# A nanobody against endoribonuclease YbeY

The target is endoribonuclease YbeY from Alphaproteobacteria.

Target sequence: MILGELDITRGDEAWLACDELITAAVKAALETCDQDTNGRACELSILLSDNDQVQELNREYREKDKPTNVLSFPALECEAPGELVLEPGPLHLGDIILAHGVVEVEAREQKITMEDHLTHLILHGVLHLLGYDHIEDEEAEVMESLEIALLKDFGIANPYASEAE

Starting nanobody, numbered sequentially along the chain: QVQLQESGGGLVQAGGSLRLSCAASGTTSRISAGGWYRQAPGKERELVAGIAIFGRTIYADSVKGRFTISRDNAKNTVYLQMNSLKPEDTAVYYCAVTFYRGGGGFGRERYWGQGTQVTVSS

A model of the two together, with the target as the first chain:
């Protein structure tokens, strides 16, 4: 799959310069996922936000009143990329939102860089837009295997190593 | 069970306007992505307009500038304002929405309305 436009918006000033890293992670995830899009370039948006905004969305849409690291909201077209075509134009995948405070705490607790953790979470969020999931053990294994392979190309260690058994 | 109640269709003269609405009930989940599809006799179903969680909209080229999609999250409702209607807009219009599914992802399962007839006479 080929990246078209990527819209990155800051809702929290705590986010440092990361647009190139995010773009590289998005491209890598799309290039590995060989879904038929009829040659359409893919578009998505990423909101670099705070804990409060993510908590509100998590409450409203998942009935969980706490922040989480990343949420993904697929667009209608993303459900069946080859089935639905408005026009021969960009394929809209959806939206990803990240909570700076959660991401920062997790990186610190895992003793990894903010950049490596962000790279993982962007890959994770894009795979969710593409229909991968962590609900069932079989689905989790497929999604995690893709993430591990992609992270290796970025020189990032397997974040699931303690769970690989 | 989730139910989608569509309304606002009917017969209208060319150049007229209609407003479709699609309200979700039978769930506490809010609409994530919403949209309107249409199917004319003898044609494939096509996406007319879509609206994402943060309000970004997309439109078929044939309706750009004439149709406006919107949402009211408090009412769990999606609207399609159709202006400057043409006979070519005659079709059954279907609401489609997605909701939260478990596991941190949203929106693989689409829920469909029953369809509402829009007929534009010349």
């Amino acid at each position: 799959m080929i990246l078209g436009e990527l819209d990155i918006t800051r809702g929290d000033e705590a986010w440092l310069a990361c647009d190139e890293l995010i773009t590289a992670a998005v491209k890598a995830a799309l290039e590995t996922c060989d879904q038929d899009t009829n040659g359409r370039a893919c578009e998505l948006s990423i909101l670099l936000s705070d804990n409060d905004q993510v908590q509100e969305l998590n409450r409203e849409y998942r009935e969980k009143d706490k922040p989480t690291n990343v949420l993904s909201f697929p667009a209608l077209e993303c459900e069946a990329p080859g089935e639905l075509v408005l026009e021969p134009g960009p394929l809209h995948l959806g939206d990803i939102i990240l909570a700076h405070g959660v991401v920062e705490v997790e990186a610190r607790e895992q003793k990894i860089t903010m950049e490596d953790h962000l790279t993982h979470l962007i890959l994770h969020g894009v795979l969710h837009l593409l229909g991968y999931d962590h609900i069932e053990d079989e689905e989790a294994e497929v999604m995690e295997s893709l993430e591990i392979a992609l992270l290796k190309d970025f020189g990032i260690a397997n974040p699931y190593a303690s769970e690989a058994e | 069970q989730v139910q989608l109640q569509e309304s606002g269709g009917g017969l209208v003269q060319a150049g007229g306007s209609l407003r479709l609405s699609c309200a979700a009930s039978g769930t506490t989940s809010r609409i994530s992505a919403g949209g309107w599809y249409r199917q004319a006799p003898g044609k494939e179903r096509e996406l007319v307009a879509g609206i994402a969680i943060f309000g970004r909209t997309i439109y078929a080229d044939s309706v750009k500038g004439r149709f406006t999609i919107s949402r009211d999250n408090a009412k769990n409702t999606v609207y399609l304002q159709m202006n400057s209607l043409k006979p070519e807009d005659t079709a059954v219009y279907y609401c489609a929405v997605t909701f939260y599914r478990g596991g941190g992802g949203f929106g693989r399962e689409r829920y469909w309305g029953q369809g509402t007839q829009v007929t534009v006479s010349s």

All structures and effects on binding described here are computed, not measured, and reflect how a structure prediction model judges the interface.

## The CDR2 tip and CDR3

Trial 1 makes F54H and G105E in the starting nanobody, and the pair is predicted to weaken binding greatly. The variant cannot be placed reliably on the target. Originally, the binder's F54 in CDR2 rests against target L57, D95 and I97, while G105 in CDR3 grazes target D133. Histidine may be too polar for the first site, and glutamate may be repelled at the second. The starting design is kept.

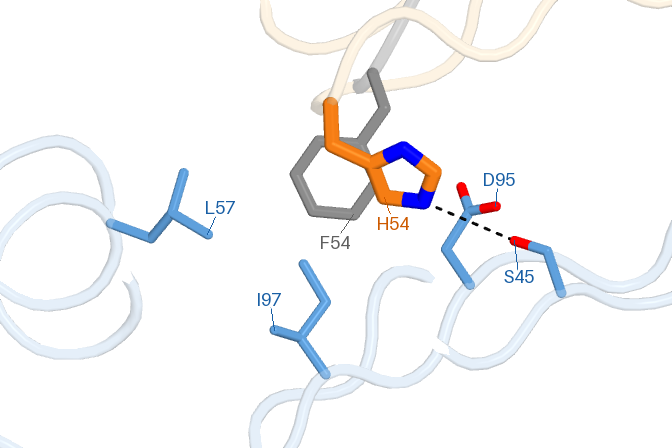
F54H near target S45, L57, D95 and I97, with the old side chain gray, the new one orange and target residues blue. These views use one predicted model apiece and draw its polar contacts as dashes; the discussion ignores those that don't recur across predictions.

Trial 2 combines G105S with R108F and is predicted to strengthen binding. The binder's R108 gives up a salt bridge to target E79 and a hydrogen bond to the L130 backbone, and its replacement lies against target F73 and P74. An aromatic ring suits that nonpolar surface and plausibly drives the gain, since S105 only brushes target R62 and S72. Both substitutions enter the best design so far.

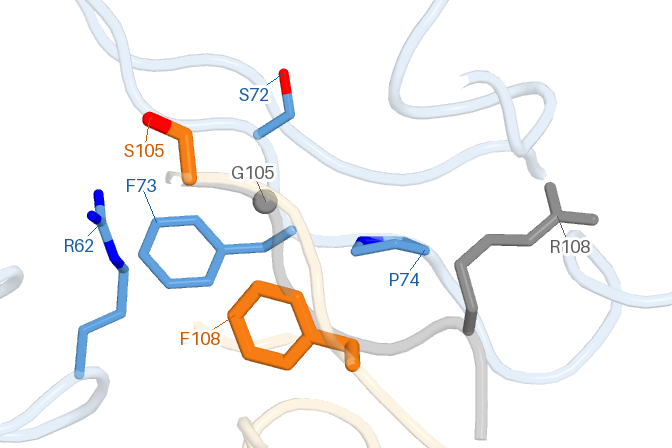
R108F and G105S near target R62, S72, F73 and P74, with the old binder laid onto the new pose.

## The flanking arginines

In trial 3, R30I and R110H are predicted to weaken binding. In CDR1, R30 forms a salt bridge and a backbone hydrogen bond with target E60, whereas isoleucine keeps only the contact with neighboring Y61. In CDR3, H110 hydrogen-bonds to the backbone of target L76 and C78 but lacks arginine's salt bridge to E79. Either lost charge pair could matter on this acidic target, and both arginines stay.

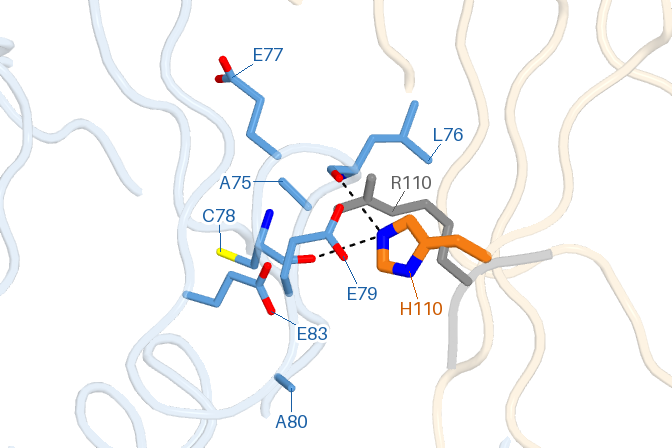
R110H beside the target loop that includes L76, C78 and E79.

Trial 4 introduces R30E and G104I, which are predicted to weaken binding severely. No dependable model of the complex emerges. A glutamate at binder position 30 would face target E60, turning attraction into likely repulsion. Isoleucine may also constrain CDR3, where the flexible G104 skims target R62 and I135. Neither substitution is kept.

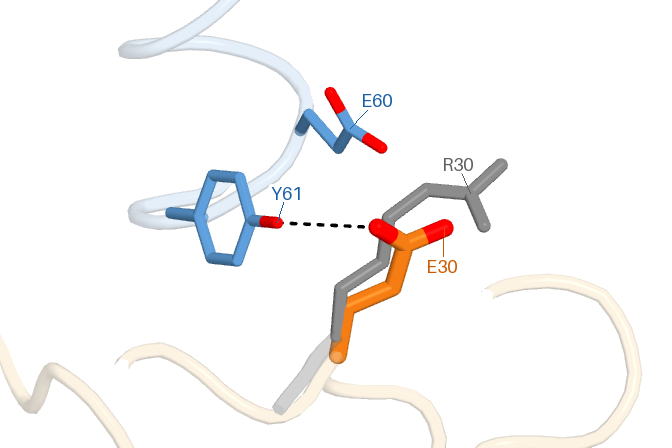
R30E beside target E60 and Y61.

## The surface around target D95 and the adjoining loop

With A52V and G103E, trial 5 is predicted to weaken binding. The binder's A52 hardly reaches target D95, while valine presses against both D95 and A75. E103 finds no lasting partner where glycine had grazed target K64 and I135. Valine may crowd the aspartate, or the added negative charge may be unwelcome, but the contacts do not settle the cause. The pair is dropped.

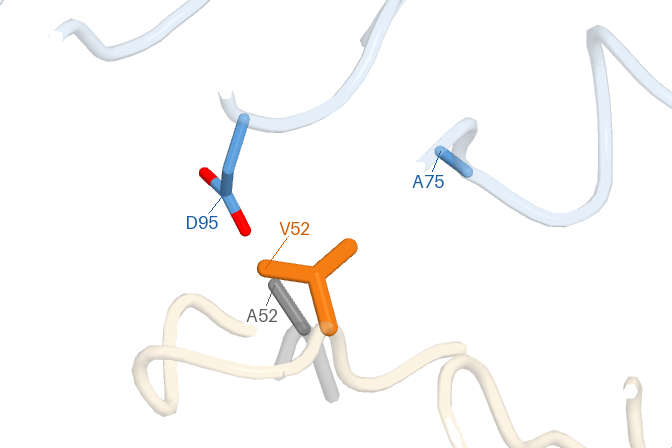
A52V next to target A75 and D95.

Trial 6 pairs F54Y with Y100T and is predicted to weaken binding sharply. Y54 gains a hydrogen bond to target S45 and retains L47, D95 and I97, but loses L57. In CDR3, T100 meets target F73 in place of tyrosine's partner, R62. The nanobody also settles differently, and its T28 and S29 lose their hydrogen bonds to target E63. The new polar contact seems poor compensation for the disturbed fit, and the variant is set aside.

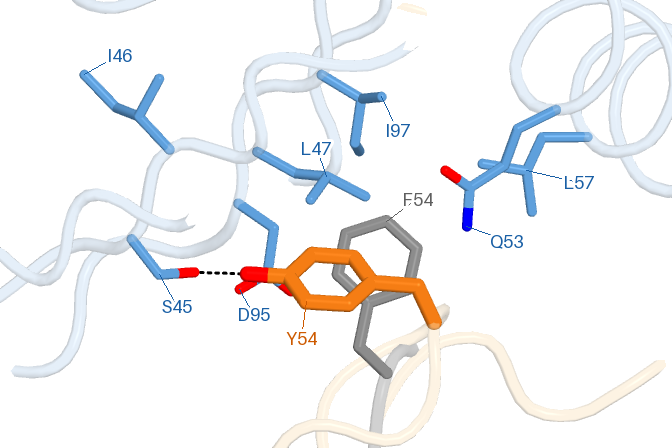
F54Y among target S45, L47, L57, D95 and I97.

The substitutions of trial 7, I58Y and T98L, are predicted to strengthen binding. In CDR2, tyrosine sits against target H92, as isoleucine did. The clearer change is in CDR3, where T98 scarcely reaches target L76 but leucine contacts P74, L76 and E79. Replacing a short polar side chain with a longer hydrocarbon probably fills space along this loop. Both are carried into the best design so far.

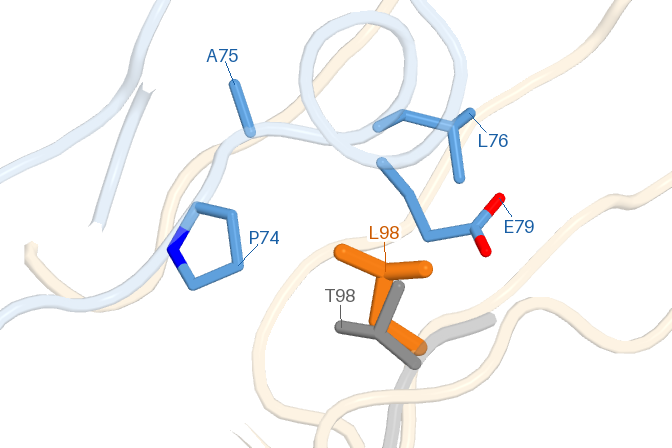
T98L against target P74, A75, L76 and E79.

Trial 8 brings in A33F and F108L and is predicted to weaken binding substantially. In CDR1, F33 keeps alanine's contact with target A75 and extends to H92. L108 leaves target F73 and lies along P74, L76 and E77. The binder shifts, parting its L98 from target P74 and its framework L47 from target E77 and E87. The bulk at 33 may push the partners out of register, compounding the loss of the ring at 108. Both are discarded.

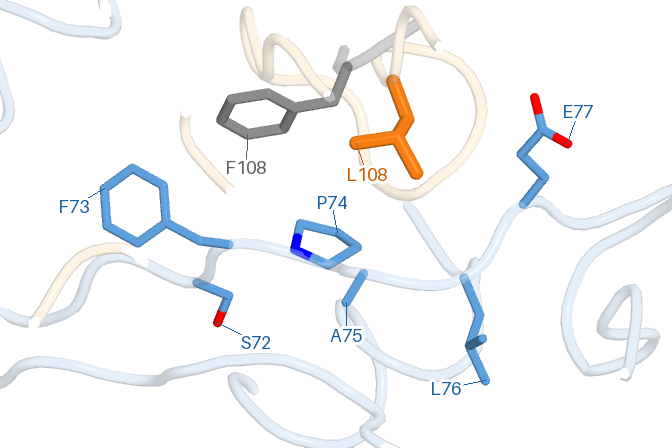
F108L beside target F73, P74, L76 and E77.

Trial 9, with I53D and F54A, is predicted to weaken binding drastically. The model finds no convincing placement for this variant. The binder's I53 normally touches target Y61, F73 and D95, and F54 covers target L47, L57, D95 and I97. Aspartate would bring a negative charge close to D95, and alanine would leave much of the hydrophobic patch uncovered. Neither is adopted.

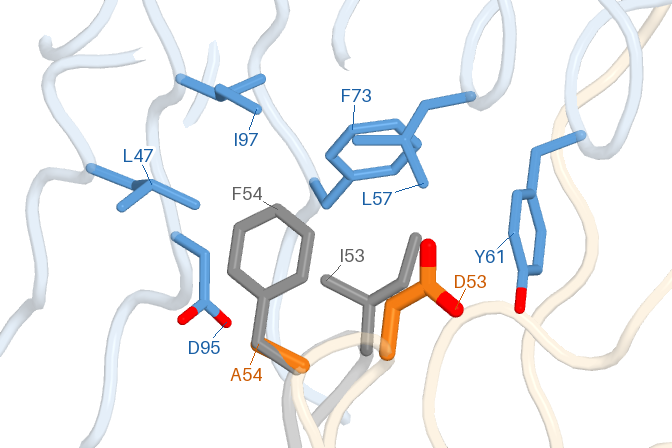
I53D and F54A near target L47, L57, Y61, F73, D95 and I97, with the variant laid onto the earlier design's pose.

## The rim of the interface

In trial 10, Y100K and G103Q are predicted to leave binding about the same. K100 preserves tyrosine's contact with target R62 and adds Y61, perhaps because its long hydrocarbon stem can stand in for the ring. Q103 only skims target E63, much as glycine skimmed I135. The best design so far is unchanged.

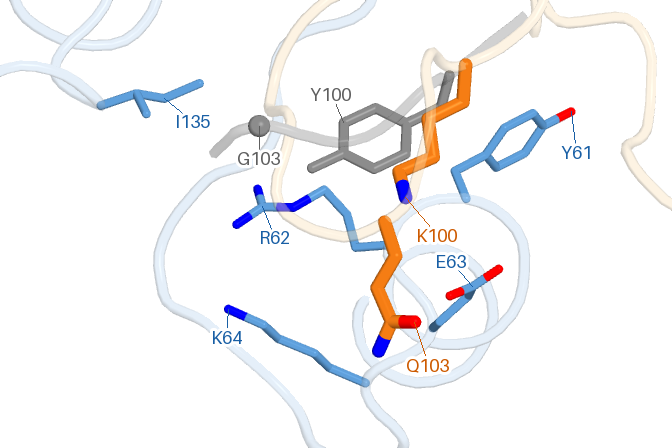
Y100K and G103Q near target Y61, R62, E63, K64 and I135.

Trial 11 makes R56V and A96I, a combination predicted to weaken binding. The binder's R56 in CDR2 forms a salt bridge with target D7, which valine replaces with only faint contact to S45 and D95. I96 touches target L76, as alanine already did. The lost charge pair is the likelier cause, although the extra bulk at 96 may contribute. Both are left behind.

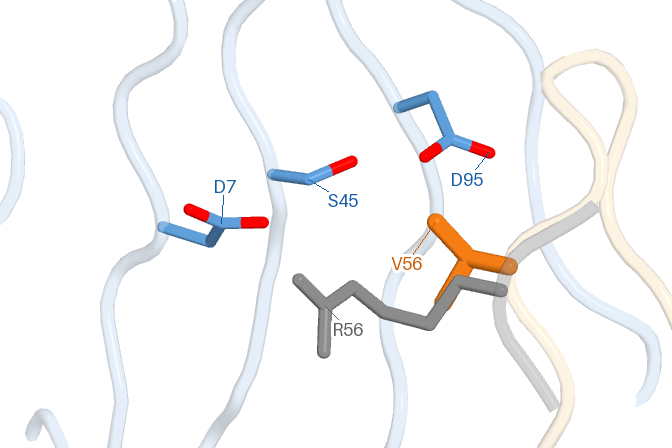
R56V near target D7, S45 and D95.

Little change in binding is predicted for I53L and R110Y in trial 12. L53 retains target Y61 and F73 and makes a backbone hydrogen bond to D95. Y110 gives up salt bridges to target E79 and E83, but lies along L76, E77 and P81 and hydrogen-bonds to the E77 backbone. Broader contact may offset the lost charge, which suggests that arginine is not essential at 110. Neither substitution is retained.

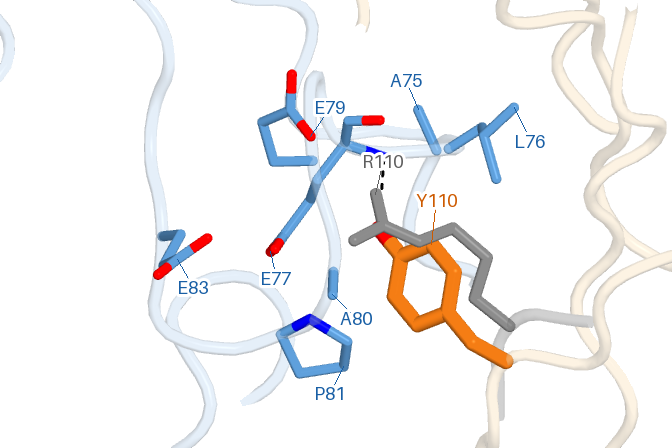
R110Y along target L76, E77, E79, P81 and E83.

Trial 13 tests Y58S and S105I, with binding predicted to stay essentially level. S58 still reaches target H92. I105 loses serine's backbone hydrogen bond to target R62 and only grazes H128. Both binder positions appear tolerant, and the dispensable ring at 58 hints that L98 supplied the gain in trial 7. The best design so far stands.

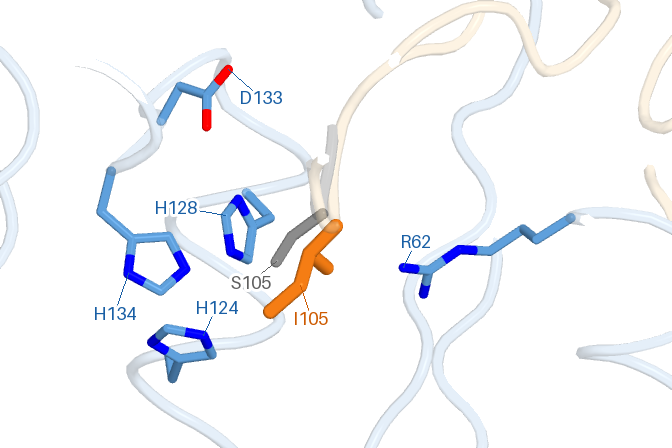
S105I near target R62, H128, D133 and H134.

## The hydrophobic patches and the CDR3 tip

Trial 14 joins F54M to F108L and is predicted to weaken binding. M54 holds target L47, D95 and I97 but misses L57. L108 touches target P74 and E79 but, as in trial 8, loses F73, and the binder's L98 again separates from target P74. The repetition suggests that the ring at 108 helps organize this patch, although methionine may share the cost. The pair is rejected.

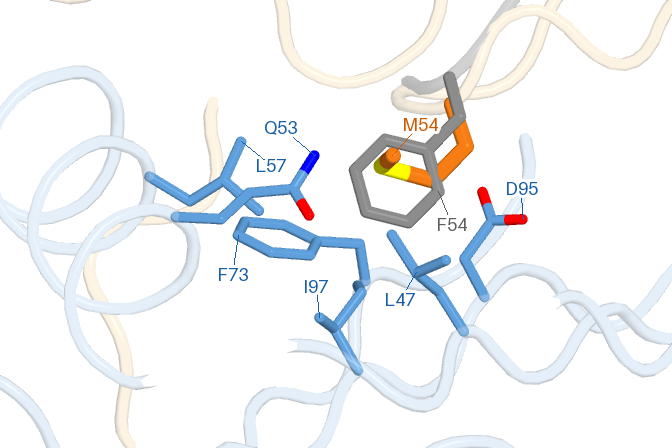
F54M among target L47, L57, D95 and I97.

G104F and F106Y, in trial 15, are predicted to have little net effect on binding. F104 merely brushes target I135. Y106 gives up phenylalanine's contacts with target P74 and H128 and lightly touches D133 and I135. The contacts do not explain why this costs so little. The tolerance of bulk at 104 does point toward R30E as the main problem in trial 4. Neither substitution is kept.

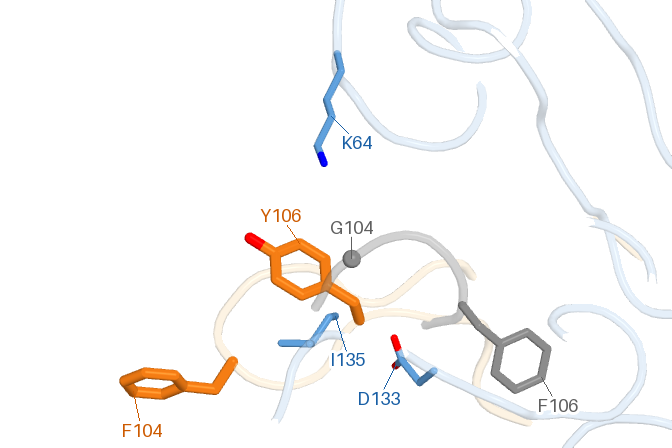
F106Y and G104F near target K64, D133 and I135, with the old binder laid onto the new pose.

Trial 16 introduces S29K and F54L, which are predicted to strengthen binding. L54 keeps all four of phenylalanine's target partners: L47, L57, D95 and I97. K29 lightly touches target E63, where serine had no consistent partner, and may add some charge attraction. New hydrogen bonds link binder N73 to target Y61 and binder S105 to target D133. A compact leucine may let the nanobody seat more closely, but the two effects cannot be separated. Both are kept.

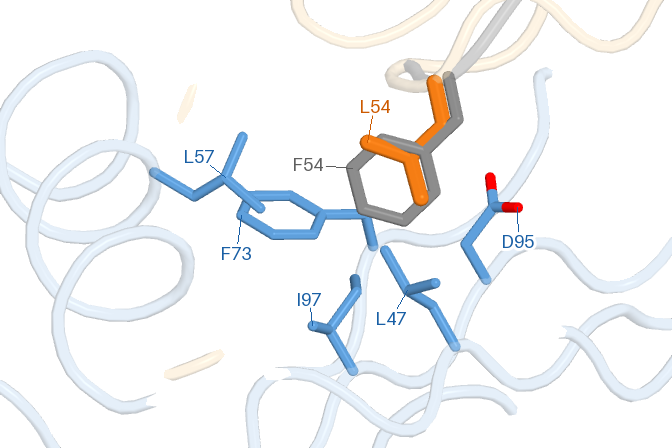
F54L among target L47, L57, F73, D95 and I97.

## The complete interface

The best design overall carries S29K, F54L, I58Y, T98L, G105S and R108F. Its interface is modelled with confidence, and it is predicted to bind far more strongly than the starting nanobody.

Final sequence: QVQLQESGGGLVQAGGSLRLSCAASGTTKRISAGGWYRQAPGKERELVAGIAILGRTYYADSVKGRFTISRDNAKNTVYLQMNSLKPEDTAVYYCAVLFYRGGGSFGFERYWGQGTQVTVSS

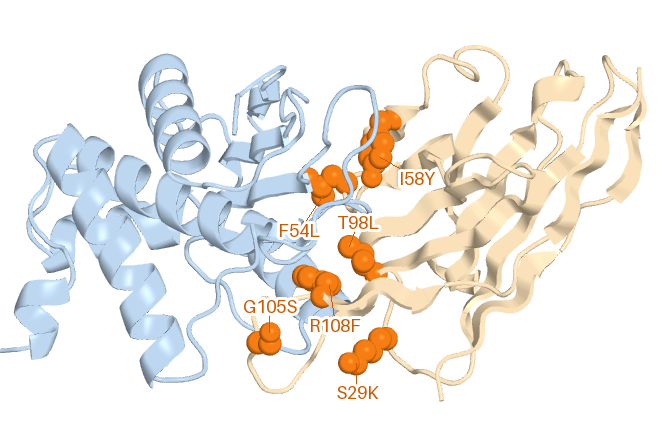
The whole final complex, with the target pale blue, the binder pale orange and side chains that differ from the start as orange spheres.

Because substitutions come in pairs, preferences at single positions are inferences. The predictions favor two hydrophobic anchors. In CDR2, isoleucine or leucine at 53 meets target Y61 and F73, while leucine or phenylalanine at 54 spans target L47, L57 and I97. In CDR3, leucine at 98 and phenylalanine at 108 together cover target F73, P74 and L76.

Around these anchors, the predictions favor arginine at binder position 30, facing target E60, and probably at 56, although its salt bridge to target D7 is not evident in the final model. Binder positions 58, 100, 104, 105, 106 and 110 each accept some variation.

The predictions argue against adding acidic residues, since every variant that does so fares worse on this carboxylate-rich surface. They also disfavor polar or very small side chains at the CDR2 tip, replacements at 54 that lose target L57, and leucine in place of the ring at 108. Enlarging the alanines at binder positions 33, 52 and 96 is likewise best avoided, even where it adds contacts.